# Shaping a nanobody against a Pontibacter YopX domain protein

The target is a YopX protein domain-containing protein from Pontibacter, and the sequence shown may be just one domain of it.

Target sequence: MEKKKYICRWGDWDERALNTYDDREKEVTQDYFTDQNGYDEEDINAIDMLEVGEQYDVGSGNQIVERIK

Starting nanobody, 125 residues: QVQLQESGGGTVQPGGSLKLSCSAAPERNSSIFGMGWFRQAPGQEREFVAGIIRGTGRTYYADSVKGRFTISRDNAMNAVYLQMNSVKAEDTAVYYCAAEITTVIDDEVKREFYWGQGTQVTVSS

Structure prediction before any mutation:
């Protein structure tokens, strides 16, 4: 069964552009987004509703989630 | 390959204003995550100026330009703009547009930064 895929990106965009932190992104599937991993119900629901190419701002974590599949 | 097209550079008096533009033409299997501006003056390293996340609109500014420069976007045109107000001599530099692009090919994800060729901004009286 094909799962949805996401990229989680943490931190400020300029830091990513300068490649100053290597561990600032992670490729995950939908089952990563749980309350045990620090996502509340509002975040989980918003991420579930993403279409491919859309993004959700997890403001409290300085994180942006992008759906890629 | 993604090409970036910059425009709007030129000469401006101190205290004046100038607007830079940049557009990207990503391929069909690619998306723009963020766009922004860096600058480089002679004998100095390239430094961050401003950035904006395409999908969320979150903005980032270097301390040296906060309150004077404003970044904005036009997602339909895949473009970003840098409104430069109250310019100073130290703003003289070549300004480079940058874009972070996500490409998906057969379930493989590639994330790359692309850079424009630069546009000269000169602040002189």
């Amino acid at each position: 069964m094909e799962k949805k895929k996401y990229i989680c990106r943490w931190g400020d965009w300029d830091e990513r552009a300068l490649n100053t932190y290597d561990d600032r992104e992670k490729e995950v599937t939908q089952d990563y987004f749980t309350d045990q991993n620090g996502y509340d119900e509002e975040d989980i629901n918003a991420i579930d509703m993403l279409e491919v190419g859309e993004q959700y701002d997890v403001g409290s974590g300085n994180q942006i989630v992008e759906r890629i599949k | 390959q993604v090409q970036l097209q910059e425009s709007g550079g030129g000469t401006v008096q101190p205290g004046g204003s100038l607007k830079l533009s940049c557009s990207a033409a990503p391929e069909r299997n690619s998306s723009i995550f963020g766009m922004g501006w860096f600058r480089q003056a002679p004998g100095q390293e390239r430094e961050f100026v401003a950035g904006i996340i395409r999908g969320t609109g979150r903005t980032y500014y270097a301390d040296s330009v906060k309150g004077r420069f404003t970044i904005s976007r036009d997602n339909a045109m895949n473009a970003v703009y840098l409104q430069m107000n109250s310019v100073k001599a130290e703003d003289t530099a070549v300004y480079y547009c940058a874009a972070e692009i996500t490409t998906v090919i057969d379930d493989e994800v590639k994330r790359e930064f692309y850079w424009g060729q630069g546009t000269q901004v000169t602040v002189s009286s």

Numbering is sequential along each chain and follows no antibody scheme. The target's site combines strands, where Ile7, Ile64 and Ile68 lie among the charged Arg9, Glu25, Asp57 and Glu66, with a loop carrying Asp12, Trp13 and Leu18. All structures and outcomes here are computed, with no experimental confirmation. Every mutation is in the binder, and each design is built from and compared with the best design so far.

## CDR2 and CDR3

Problem: Does G55L+Y60N+R111L tend to improve or spoil predicted binding?

Solution: It tends to improve it, and all three mutations carry forward. In CDR2, Leu55 trades glycine's backbone hydrogen bond to target Gln55 for packing against target Gln55, Tyr56, Asp57 and Ile64. Binder Asn60 keeps tyrosine's contact with target Asp12 but loses Trp13. In CDR3, Leu111 rests on target Ile7 and Tyr21, giving up arginine's salt bridge to Glu25 but removing a positive charge beside Arg9. Added nonpolar contact and reduced repulsion may both help.

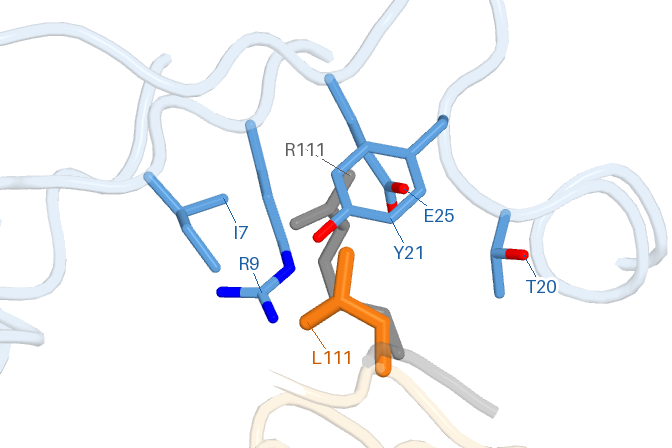
R111L is shown near target Ile7, Arg9, Tyr21 and Glu25, with the old side chain gray, the new one orange and target residues blue. These views use one predicted model apiece and draw its polar contacts as dashes; a bond that most other predictions lack is treated as absent in the text.

Problem: Is L55G+T56I+F113D predicted to bind more strongly?

Solution: No, it is predicted to bind far more weakly, with no reliable pose. Glycine removes the binder's Leu55 side chain, and Thr56, which lies against target Asp57, loses its hydroxyl. Aspartate puts a charge where binder Phe113 meets target Trp13 and Ala17, probably a poor match for that nonpolar surface.

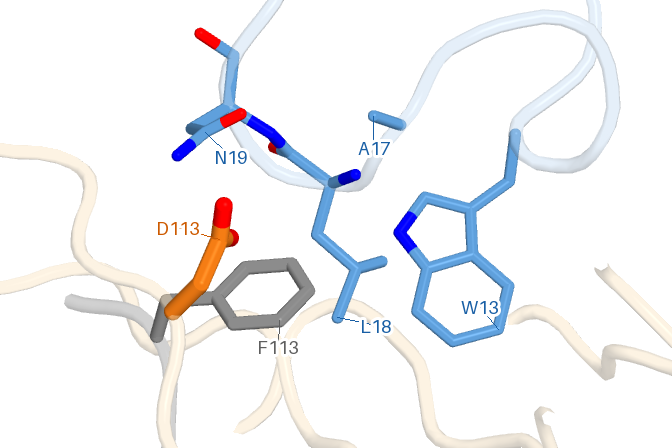
F113D is shown with target Trp13, Ala17 and Leu18.

Problem: Which way does predicted affinity move with R54F+E100R+L111S?

Solution: Sharply downward. Binder Arg54 has no steady contact, but Glu100 forms a salt bridge with target Arg9 and a hydrogen bond with Trp13. The new pose is uncertain, though reversing that charge plausibly causes repulsion, and serine offers target Ile7 less surface than leucine does.

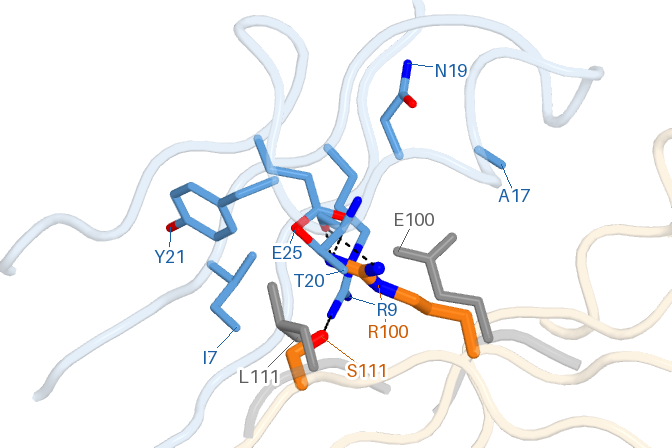
E100R+L111S is shown with target Ile7, Arg9 and Glu25.

Problem: Is T102K+V104Y expected to improve or spoil binding?

Solution: It is expected to spoil it badly, leaving no trustworthy pose. In CDR3, Thr102 hydrogen-bonds to target Arg9 and Glu66, while Val104 only grazes target Ile68. Lysine may be too long for threonine's place, and its charge could conflict with that arginine.

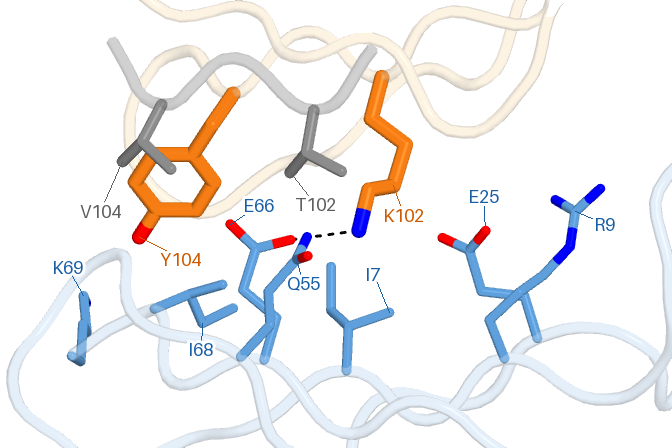
T102K+V104Y is shown with target Arg9, Glu66 and Ile68.

Problem: Is N60A+L111M predicted to bind more tightly?

Solution: No, predicted binding is much weaker, and the new contacts are unresolved. Alanine trims the CDR2 side chain touching target Asp12. Methionine stays nonpolar but is more flexible than leucine, and may sit less well against target Ile7 and Tyr21.

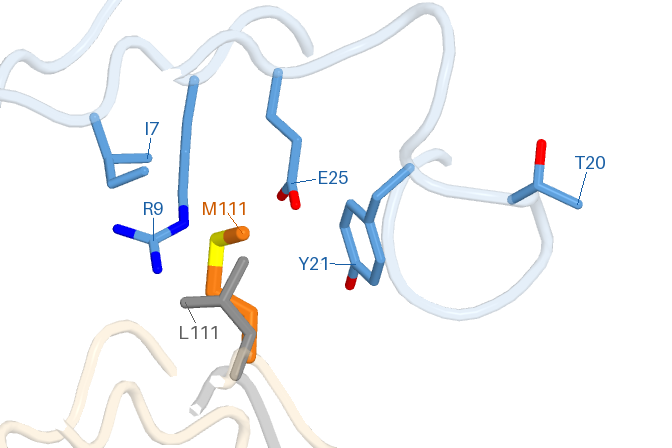
L111M is shown with target Ile7 and Tyr21.

## CDR1 and the other binding loops

Problem: Where does computed affinity go with F33P+R58Y?

Solution: Far down, with no dependable pose. Phe33 of CDR1 lies against target Arg9, Trp13 and Ile64, and proline removes its aromatic ring while constraining the backbone. In CDR2, tyrosine cannot reproduce the salt bridge from Arg58 to target Asp12. Either change could contribute.

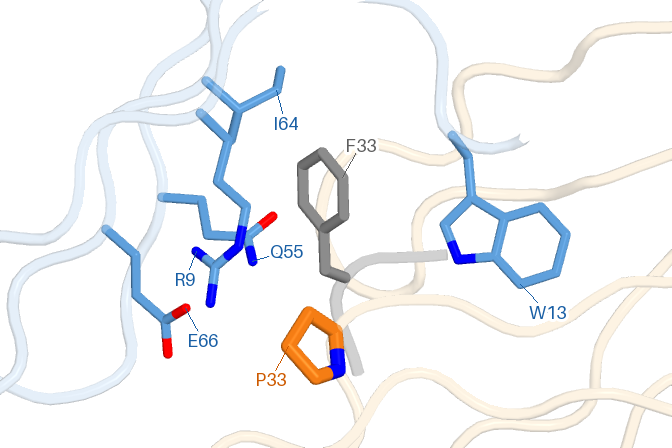
F33P is shown with target Arg9, Trp13 and Ile64.

Problem: Does D107M+L111M help or harm modelled binding?

Solution: It harms it greatly, and the binder's placement becomes uncertain. Asp107 of CDR3 only brushes target Lys69, so suspicion falls on replacing binder Leu111 beside target Ile7 and Tyr21. This is another steep decline involving L111M, although neither design isolates it.

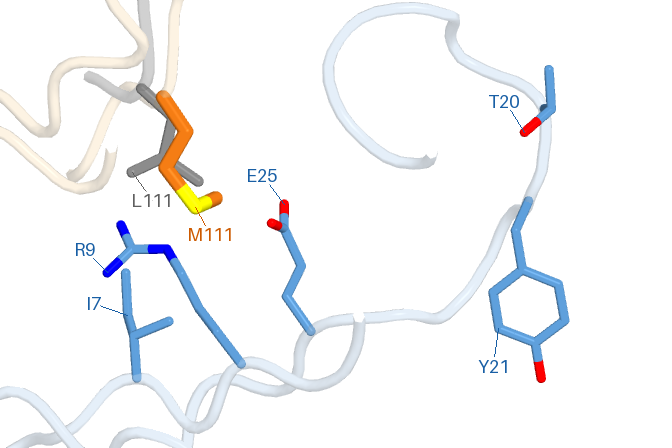
L111M is shown among target Ile7, Arg9, Tyr21 and Glu25.

Problem: Is F33L+G34D+T56S+R58Y predicted to bind more strongly?

Solution: No, far more weakly, with no clear predicted pose. Leucine shrinks the CDR1 surface facing target Arg9, Trp13 and Ile64, and aspartate adds bulk and charge near that tryptophan. The CDR2 mutations alter residues touching target Asp57, Asp12 and Asn62, so no single cause stands out.

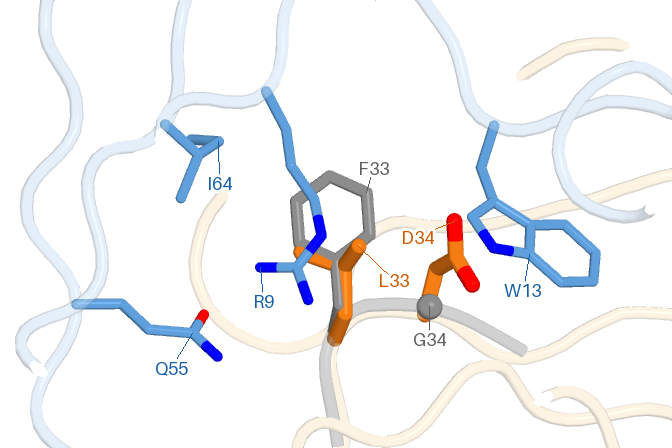
F33L+G34D is laid onto the earlier design's pose beside target Arg9, Trp13 and Ile64.

Problem: In which direction does S31K+F33Y+G36A move predicted affinity?

Solution: Steeply downward. Within CDR1, lysine replaces a serine that hydrogen-bonds to target Glu66, tyrosine adds a hydroxyl to a packed ring, and alanine adds a methyl near target Trp13. Crowding is plausible, but there is no reliable pose to show it.

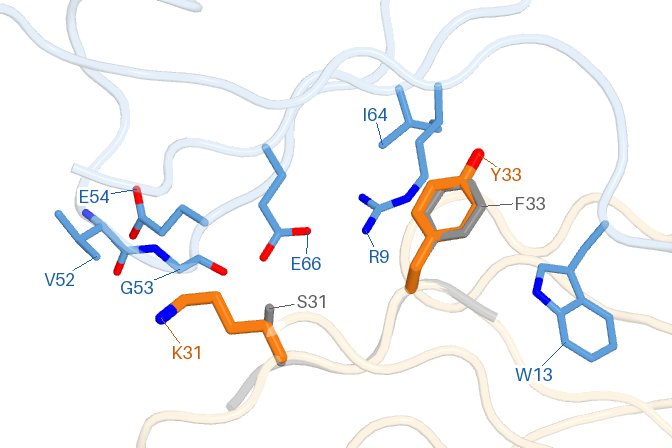
F33Y+S31K is laid onto the earlier pose near target Arg9, Ile64 and Glu66.

Problem: Does R54W+T102S tend to improve or spoil predicted binding?

Solution: It improves it greatly, and both mutations carry forward. Trp54 in CDR2, like the arginine before it, makes no steady target contact. Ser102 in CDR3 keeps the hydrogen bond to target Glu66 but loses threonine's packing there and its bond to target Arg9. Meanwhile, binder Phe33 leaves target Trp13 and gains Ile7 and Glu66, and framework Arg46 reaches target Leu18. Repacking may help, but these contacts do not readily explain so large a gain.

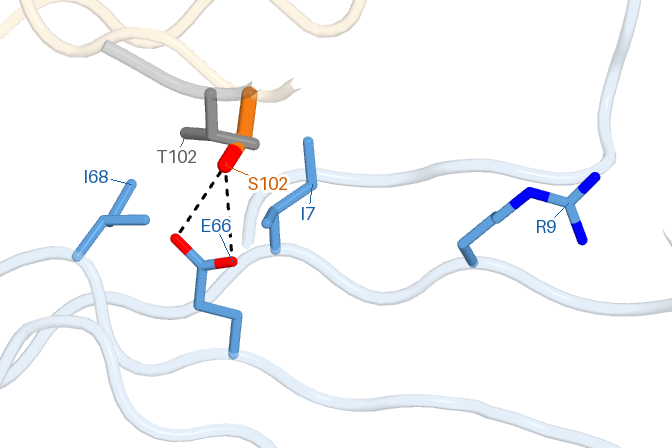
T102S is shown with target Arg9 and Glu66.

Problem: Is F33Y+L55S+D107E expected to bind more strongly?

Solution: No, it is expected to bind much more weakly, and its pose is unresolved. Binder Phe33 now contacts target Ile7, Arg9, Ile64 and Glu66, where an added hydroxyl may fit poorly. Serine probably cannot match leucine's reach across target Tyr56 and Ile64. Binder Asp107 only skims target Lys5 and Lys69.

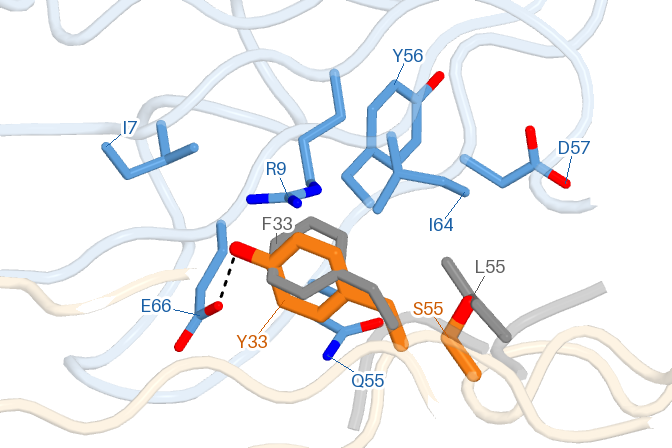
F33Y+L55S is shown with target Ile7, Tyr56, Ile64 and Glu66.

## The target's tryptophan loop and neighbouring strands

Problem: Which way does modelled affinity move with R58Q+F113G?

Solution: A long way down, without a dependable pose. Binder Arg58 hydrogen-bonds to target Asn62, and binder Phe113 covers target Trp13, Arg16 and Ala17. Giving up these contacts may be costly in this particular sequence, which does not establish that either residue is essential.

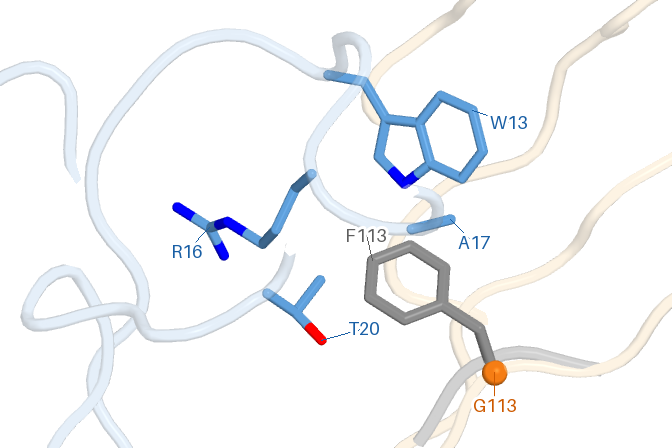
F113G is laid onto the earlier pose beside target Trp13, Arg16 and Ala17.

Problem: Does I32H+M35W+G51M+E100W help or harm predicted binding?

Solution: It harms it severely, leaving the placement unclear. Binder Met35 and Gly51 lightly touch target Trp13, so larger residues may crowd it. Replacing binder Glu100 removes salt bridges to target Arg9 and Arg16. Binder Ile32 bonds to target Gln55 through its backbone, making histidine's effect hard to judge.

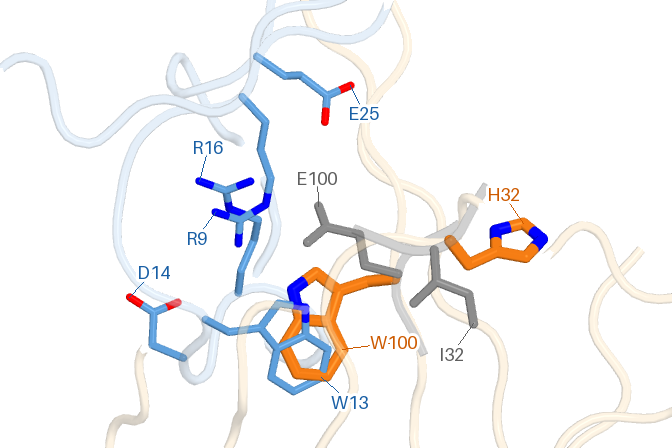
E100W+I32H is laid onto the earlier pose with target Arg9, Trp13 and Arg16.

Problem: Is S31Y+L55G+T56I+N60Y predicted to bind more tightly?

Solution: No, predicted binding is far weaker, with no settled pose. The binder loses its Leu55 side chain, and tyrosines replace Ser31 and Asn60, which hydrogen-bond to target Glu66 and the Trp13 backbone, respectively. Isoleucine also puts a nonpolar group by target Asp57. Gly55 and Tyr60 both occur in the starting binder, so part of the decline may reflect undoing earlier gains.

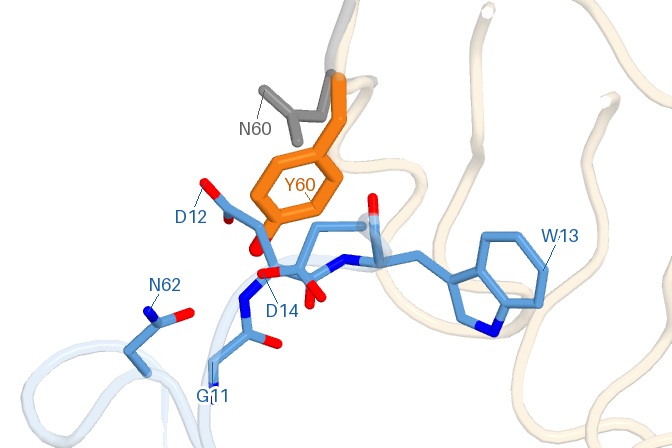
N60Y is laid onto the earlier pose near target Asp12, Trp13 and Asp14.

Problem: Where does A98W+V109N take computed affinity?

Solution: Sharply downward, and the new contacts cannot be placed. In CDR3, Ala98 grazes target Trp13, where a bulky ring may not fit. Binder Val109 nestles against target Ile7, Glu27 and Ile68, and polar asparagine probably suits those isoleucines less well.

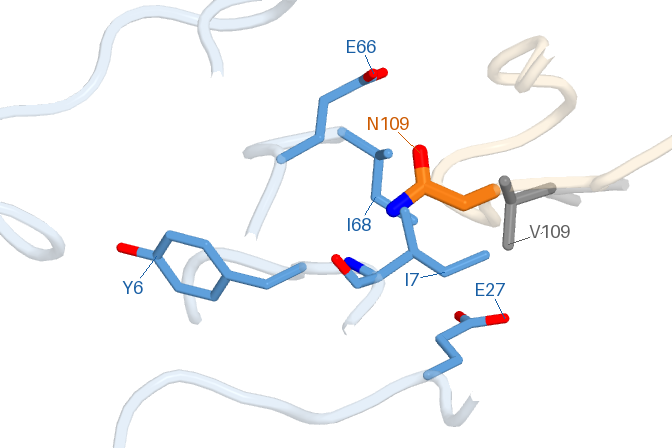
V109N is laid onto the earlier pose beside target Ile7, Glu27 and Ile68.

Problem: Does S31G+R58Q+S102T+F113G tend to improve or spoil predicted binding?

Solution: It tends to improve it, and all four mutations carry forward. Binder Gly31 hydrogen-bonds to target Glu66 through its backbone, while the restored Thr102 keeps its own bond to that glutamate and adds packing. Binder Gln58 bonds to target Asp12 in place of Asn62. Binder Gly113 gives up phenylalanine's packing and merely brushes target Leu18. Elsewhere, binder Asn60 gains target Asp14 and binder Glu100 gains target Leu18, while framework Phe38 loses target Glu15, Ala17 and Leu18.

Because R58Q+F113G alone fares far worse, S31G, S102T or both must change that pair's effect, perhaps through a better fit around target Glu66.

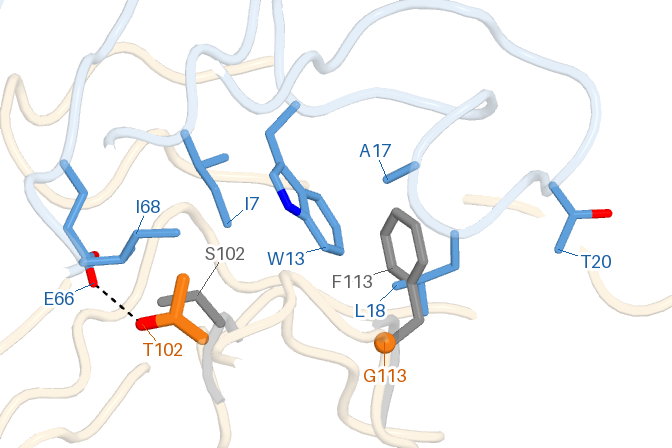
F113G+S102T is shown with target Trp13, Leu18 and Glu66.

Problem: Is G34V+L55E predicted to bind more strongly?

Solution: No, much more weakly, with no reliable predicted pose. Glutamate brings a negative charge to where binder Leu55 meets target Asp57 and Ile64, probably suiting neither. Valine in CDR1 may also crowd target Trp13, which glycine scarcely touches.

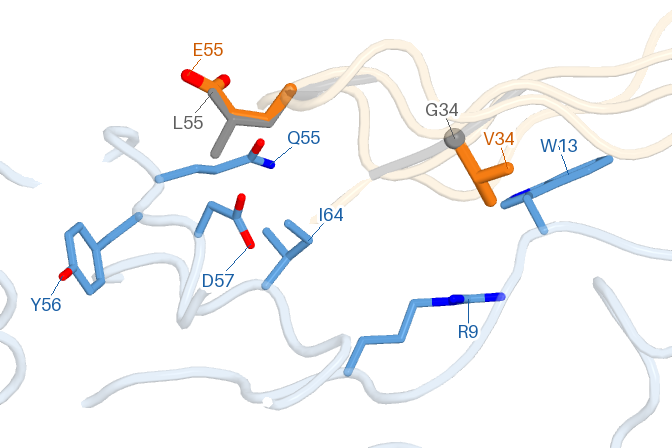
L55E+G34V is laid onto the earlier pose with target Trp13, Asp57 and Ile64.

Problem: Which way does predicted affinity move with I32H+G36F+T56Y?

Solution: Steeply downward. Large rings replace binder Gly36, near target Trp13, and binder Thr56, against target Asp57. Histidine could disturb the backbone bond from CDR1 to target Gln55. Excess bulk is a reasonable guess, but the pose is too uncertain to confirm it.

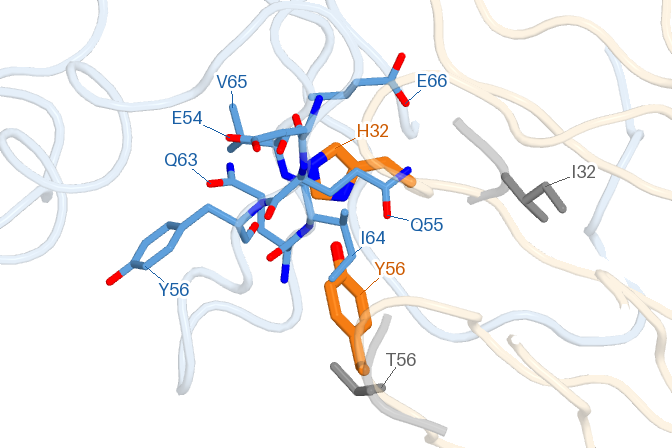
I32H+T56Y is laid onto the earlier pose near target Gln55, Tyr56 and Ile64.

## The whole interface

The best design overall carries S31G+R54W+G55L+R58Q+Y60N+R111L+F113G. It is predicted to bind far better than the starting nanobody, with a confidently modelled interface.

Final sequence: QVQLQESGGGTVQPGGSLKLSCSAAPERNSGIFGMGWFRQAPGQEREFVAGIIWLTGQTNYADSVKGRFTISRDNAMNAVYLQMNSVKAEDTAVYYCAAEITTVIDDEVKLEGYWGQGTQVTVSS

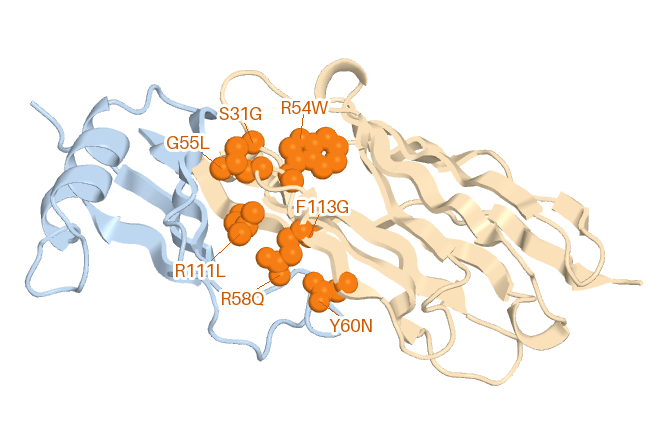
The final complex is shown with the target pale blue, the binder pale orange and side chains that differ from the start as orange spheres.

The predictions favor nonpolar binder side chains over the target's strands: Phe33 against target Ile7 and Ile64, Leu55 against target Tyr56 and Ile64, Val109 against target Ile68, and Leu111 against target Ile7. Around these they favor well-placed polar partners, with acidic binder Glu100 pairing with target Arg9, a small hydroxyl side chain at position 102 bonding to target Glu66, and binder Asn60 bonding to the backbone of target Trp13. Framework Phe38 and Phe48 supply aromatic packing against that tryptophan.

The predictions disfavor enlarging binder positions 34, 35, 36, 51 and 98 near target Trp13, removing the charge at 100, or replacing binder Phe33, Thr56, Leu55 or Leu111. Every design changes several residues at once, so these preferences are inferences. As binder positions 58 and 113 show, mutations that fare badly in one combination can belong to a better design in another.